Designing a nanobody against a MafI family immunity protein

The target is a MafI family immunity protein from Pectobacteriaceae.

Target sequence: MKSDYQEIELELSNLINSLGGVFSLNELIEIKDFIDYGEYGLALETAIDVVIEERKLISSESFNIMIKLSHLMTMDKDVISSRLKYYVI

Starting nanobody, numbered sequentially along the chain: QVQLQESGGGLVQAGGSLRLSCAASGTISRIYRMGWYRQAPGKEREFVATISSSGSARYADSVKGRFTISRDNAKNTVYLQMNSLKPEDTAVYYCAVRVSLGGPGGGSELYWGQGTQVTVSS

All structures and effects of sequence changes here are computed predictions, not measurements.

1. What does p.Gly103Thr + p.Pro104Ala + p.Ser108Tyr do in the nanobody's CDR3? It is predicted to impair binding severely, so the starting design remains the incumbent. Pro104 originally rests against target Tyr5 and Tyr40, with backbone hydrogen bonds to Tyr40 and Gly41, while the binder's Ser108 hydrogen-bonds to target Glu45. The variant cannot be placed reliably, and no single swap can be blamed.

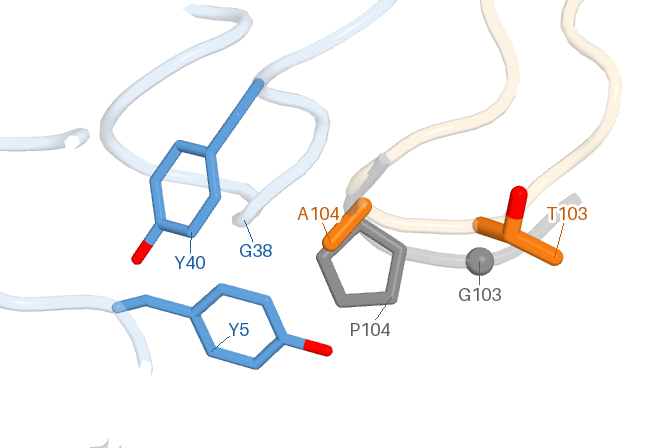
Swaps p.Pro104Ala and p.Gly103Thr near target Tyr5, Gly38 and Tyr40, with old side chains gray, new ones orange and target residues blue. In every panel, a dashed line is a polar contact in that particular model; a bond that most other predictions lack is treated as absent in the text.

2. How does p.Gly106Ser fare in the same loop? Computed binding goes up, and this variant becomes the incumbent. Like glycine, serine only grazes target Gly41 and Leu42, though it also brushes Met75. Elsewhere, binder Tyr32 gains a hydrogen bond to target Glu45 and binder Arg98 packs against that glutamate, while binder Ser100 loosens from target Leu42. Serine may act indirectly, by restricting the loop's shape.

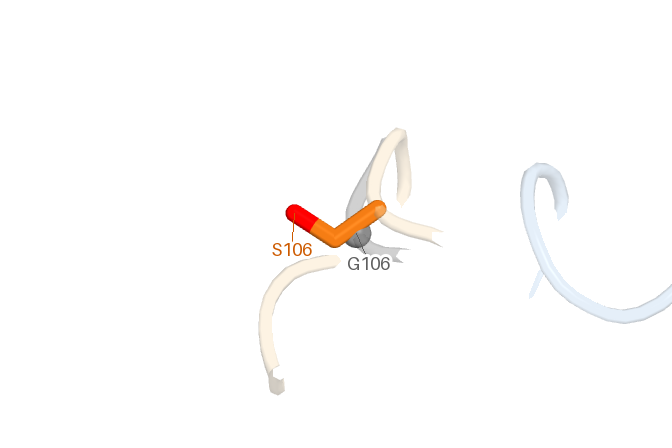
The p.Gly106Ser swap in close-up.

3. What follows from p.Gly105Val next door? It is predicted to improve binding and is carried forward. Glycine hardly reaches the target, whereas valine settles against its Tyr5 and Met73, plausibly covering nonpolar surface. Binder Arg30 also gains a salt bridge to target Glu39.

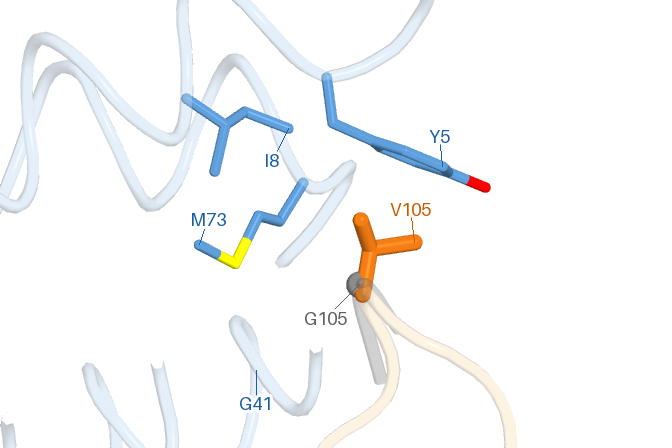
The p.Gly105Val swap with target Tyr5, Ile8, Gly41 and Met73.

4. What happens with p.Arg58Gly in CDR2? The variant is predicted to bind worse and is dropped. Arginine lies against target Val50 and forms salt bridges with Glu53 and Glu54. Glycine merely skims Glu54, so the loss probably reflects both missing charge and missing reach.

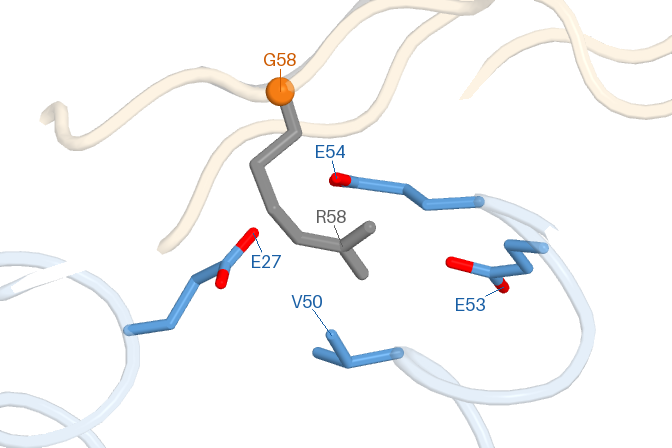
The p.Arg58Gly swap with target Glu27, Val50, Glu53 and Glu54.

5. Does p.Ser100Arg in CDR3 make a difference? It is predicted to be tolerated without benefit, so serine stays. Arginine turns a faint contact with target Leu42 into proper packing. Meanwhile, binder Arg58 trades target Glu54 for Glu30, and binder Arg30 loses its salt bridge to target Glu39. These changes may cancel.

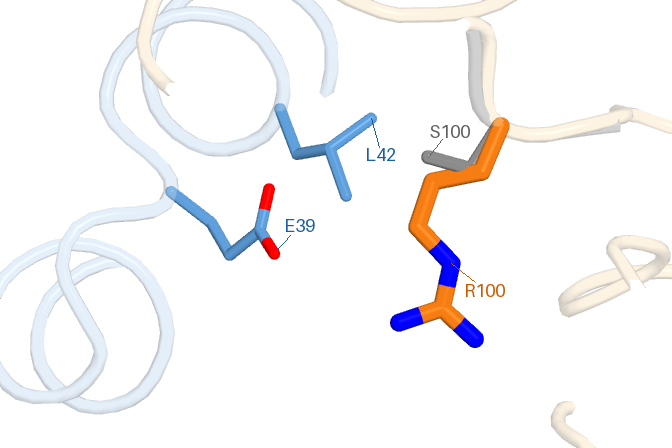
The p.Ser100Arg swap beside target Glu39 and Leu42.

6. How does p.Arg58Leu compare with the incumbent? Computed binding goes down, and arginine stays. Leucine leans on target Glu27 but gives up the Val50 contact and the salt bridges to Glu53 and Glu54. Nonpolar bulk appears a poor substitute for positive charge at this acidic patch.

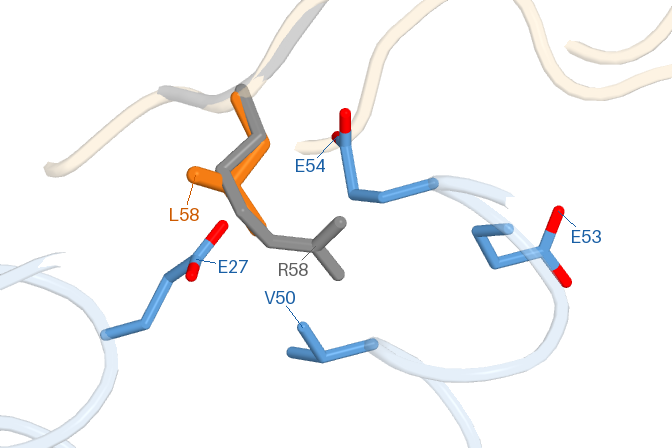
The p.Arg58Leu swap with target Glu27, Val50, Glu53 and Glu54.

7. What is the effect of p.Pro104Ser? Predicted binding is essentially unchanged, and proline is retained. Serine preserves the packing against target Tyr5 and Tyr40 and the backbone bonds to Tyr40 and Gly41, adding a hydrogen bond to the Gly38 backbone. Binder Arg33 also gains packing against target Asp49. Backbone placement seems to matter more here than the proline ring.

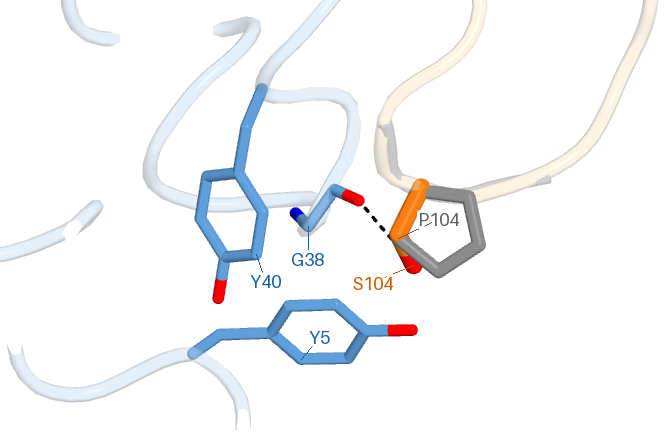
The p.Pro104Ser swap near target Tyr5, Gly38 and Tyr40.

8. What comes of combining p.Arg58Leu + p.Pro104Ser + p.Ser106Gly? The set is predicted to be very damaging and is discarded. It removes the arginine that pairs with target Glu53 and Glu54 and undoes the earlier gain at binder position 106. Those costs may compound, since p.Pro104Ser alone is tolerated, but the modelled complex is too uncertain to show new contacts.

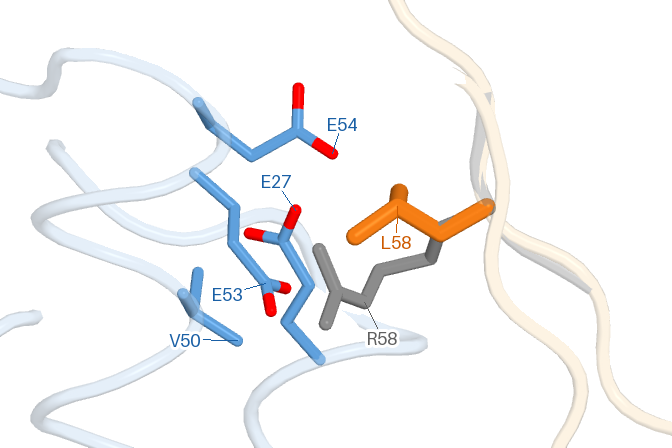
The p.Arg58Leu swap, laid onto the earlier design's pose, with target Glu27, Val50, Glu53 and Glu54.

9. How does p.Ser29Gly + p.Tyr32His + p.Ser56Leu, spanning CDR1 and CDR2, perform? It is predicted to be advantageous and becomes the incumbent. Leu56 meets target Asn26 and Glu30, where serine had no stable contact. His32 keeps tyrosine's packing against target Phe34 and Leu42 but loses the hydrogen bond to Glu45, and binder position 29 has no lasting contact either way. Binder Arg58 gains packing against target Glu27, and binder Arg98 no longer sits near the like charge of target Arg83. Added packing and reduced repulsion could both help, but no swap is isolated.

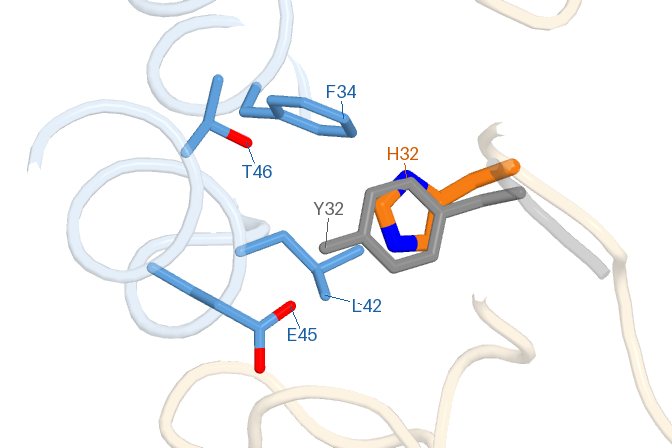
The p.Tyr32His swap with target Phe34, Leu42, Glu45 and Thr46.

10. What about p.Leu56Lys + p.Arg58Tyr + p.Ser106Gly? Computed binding goes down sharply, and the incumbent stands. No dependable arrangement of the complex emerges. Lysine might seem suited to target Glu30, but it replaces a leucine that packs there, tyrosine cannot form arginine's salt bridges, and glycine may loosen CDR3. Their shares of the loss cannot be separated.

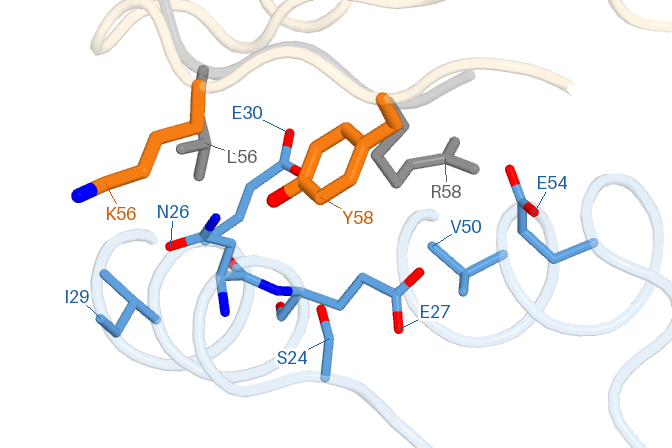
Swaps p.Arg58Tyr and p.Leu56Lys with target residues including Asn26, Glu27, Glu30, Val50 and Glu54.

11. What does p.Val105Ser change? The variant is predicted to bind about as well, and valine stays. Serine loses the packing against target Tyr5 but keeps Met73. Given glycine's poorer showing earlier, a small side chain that reaches this methionine may be enough.

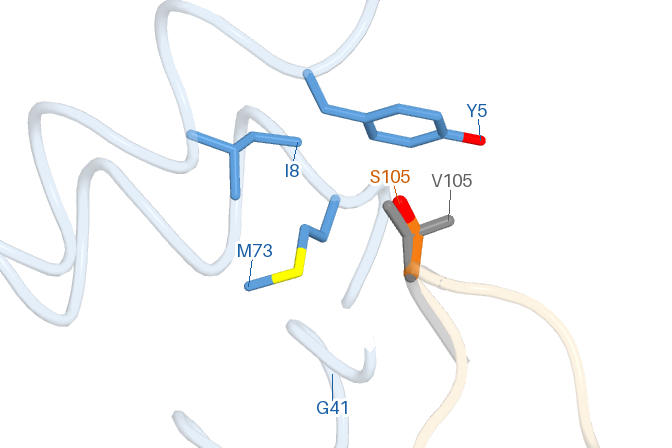
The p.Val105Ser swap with target Tyr5, Ile8, Gly41 and Met73.

12. How does the design respond to p.Arg30Lys + p.Arg33Thr + p.Tyr59Phe? It is predicted to bind far worse, so none is kept. Binder Arg30 pairs with target Glu39, binder Arg33 with target Asp49 and Glu53, and binder Tyr59 brushes target Glu54. None of the replacements holds a contact, even the positively charged lysine, and binder Arg58 and Arg98 lose some packing. The missing CDR1 salt bridges are the likeliest cause, though the swaps are not separated here.

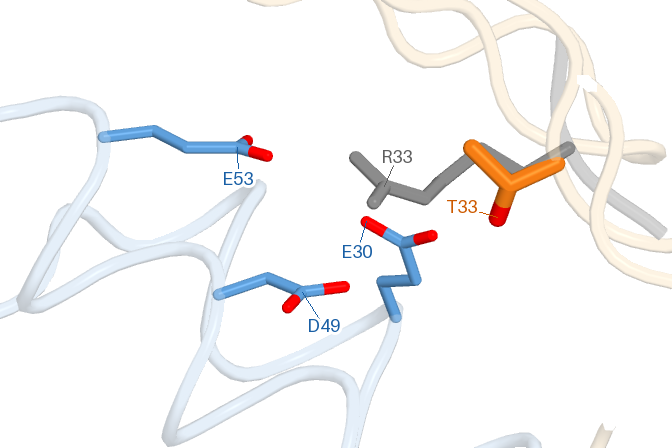
The p.Arg33Thr swap near target Glu30, Asp49 and Glu53.

13. What results from p.Ser100Met + p.Val105Trp + p.Ser108Arg? The combination is predicted to impair binding greatly and is set aside. Every swap enlarges a CDR3 side chain, including where valine fits against target Tyr5 and Met73 and where binder Ser108 hydrogen-bonds to target Glu45. Crowding is plausible, but there is no trustworthy pose to confirm it.

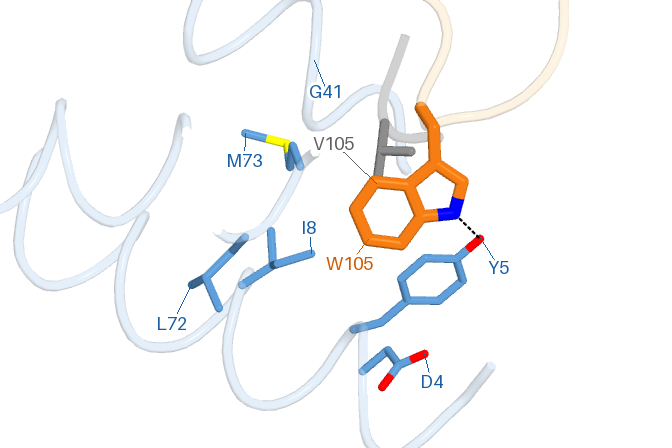
The p.Val105Trp swap with target Asp4, Tyr5, Ile8, Gly41, Leu72 and Met73.

14. Where does p.Gly107Tyr in CDR3 lead? It is predicted to be highly damaging, and glycine stays. Glycine lightly touches target Gly41, Leu42, Glu45 and Met75, whereas tyrosine grazes only Glu45. Binder Arg58 also switches from target Glu54 to Glu30. These contacts hardly explain so large a loss, and the loop may need glycine's small size or backbone freedom.

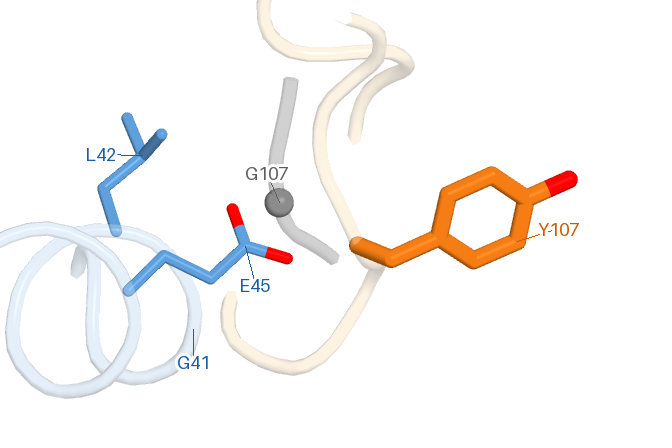
The p.Gly107Tyr swap beside target Gly41, Leu42 and Glu45.

15. What does p.Arg58Leu do now that the binder carries Leu56? It is again predicted to impair binding and is not adopted. Leucine packs against target Val50 and Glu54 but forms no salt bridges, and binder Tyr37 loses its packing against target Glu53. New hydrogen bonds, from binder Thr50 to target Glu53 and from binder Ser52 and Ser54 to target Glu30, apparently fail to compensate.

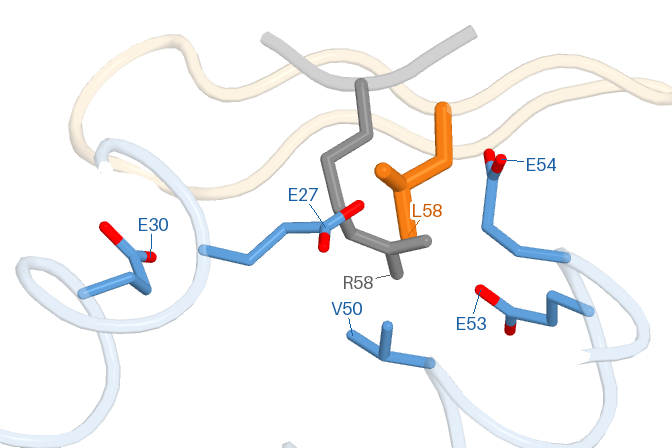
The p.Arg58Leu swap with target Glu27, Glu30, Val50, Glu53 and Glu54.

16. How does p.Gly107Arg fare? Computed binding goes down steeply, leaving the incumbent in place. Arginine only brushes target Glu45, without a salt bridge, and loses glycine's other light contacts. Binder Arg98 and Ser108 gain packing against target Leu42, while binder Tyr37 loses its packing against target Glu53. Since tyrosine also fares badly here, size or backbone geometry probably matters more than charge.

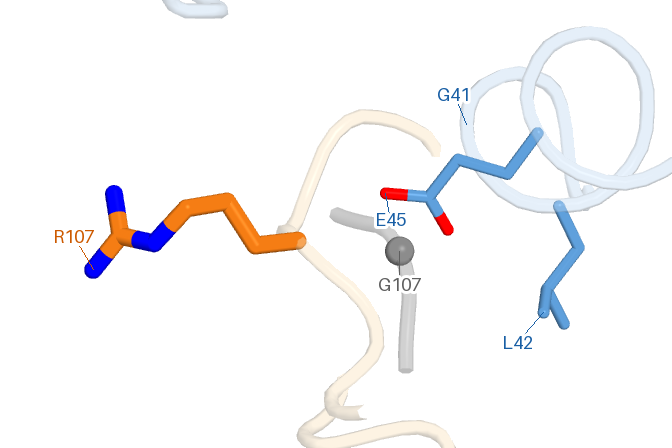
The p.Gly107Arg swap beside target Gly41, Leu42 and Glu45.

17. What is the effect of p.Tyr59Val in CDR2? It is predicted to be tolerated, with no gain, so tyrosine stays. Only a glancing contact with target Glu54 disappears. This supports the inference that the arginine swaps drive the loss in variant 12.

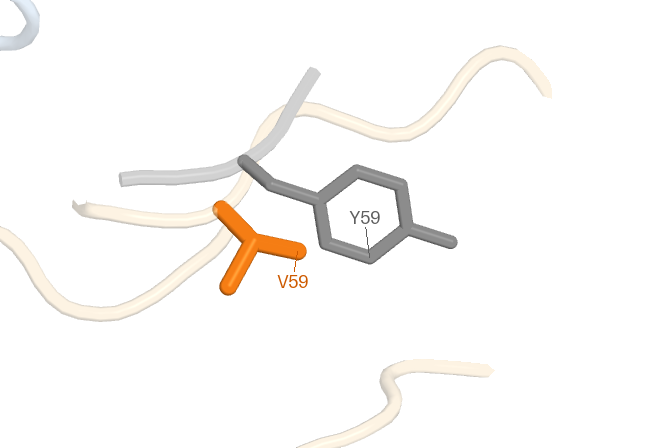
The p.Tyr59Val swap in close-up.

The best design overall is variant 9, which is predicted to bind far better than the start and has a confidently modelled interface. It carries p.Ser29Gly + p.Tyr32His + p.Ser56Leu + p.Gly105Val + p.Gly106Ser.

Final sequence: QVQLQESGGGLVQAGGSLRLSCAASGTIGRIHRMGWYRQAPGKEREFVATISSSGLARYADSVKGRFTISRDNAKNTVYLQMNSLKPEDTAVYYCAVRVSLGGPVSGSELYWGQGTQVTVSS

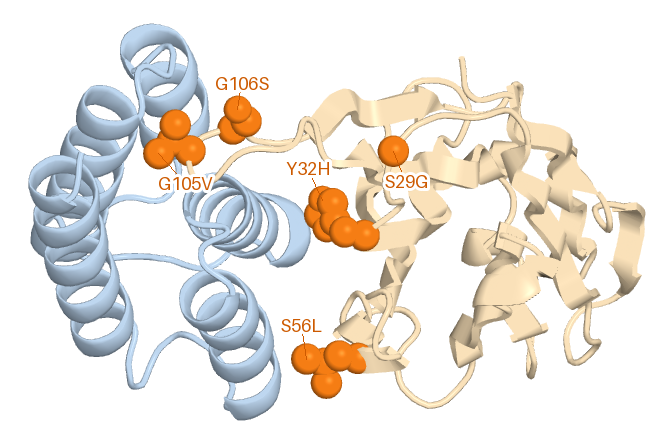
The final complex, with the target pale blue, the binder pale orange and side chains that differ from the start as orange spheres.

Against this acidic surface, the predictions favor well-placed binder arginines: Arg30 facing target Glu39, Arg33 facing Asp49 and Glu53, Arg58 facing Glu53 and Glu54, and Arg98 facing Glu45 and Asp49. Extra arginine at binder position 100 or 107 brings no predicted benefit. Packing surrounds these salt bridges, with a ring at binder position 32 against target Phe34 and Leu42, leucine at 56 against target Asn26 and Glu30, and framework Tyr37 and Phe47 against target Glu53.

In CDR3, the predictions favor compact residues: proline or serine at 104 to pair with the target backbone, valine or serine at 105 to reach target Met73, serine at 106 and glycine at 107. Binder Ser108 supplies hydrogen bonding to target Glu45, though it is never varied alone. The changes to avoid, as modelled, are removing the salt-bridging arginines, putting bulk at 107 and enlarging several CDR3 side chains at once.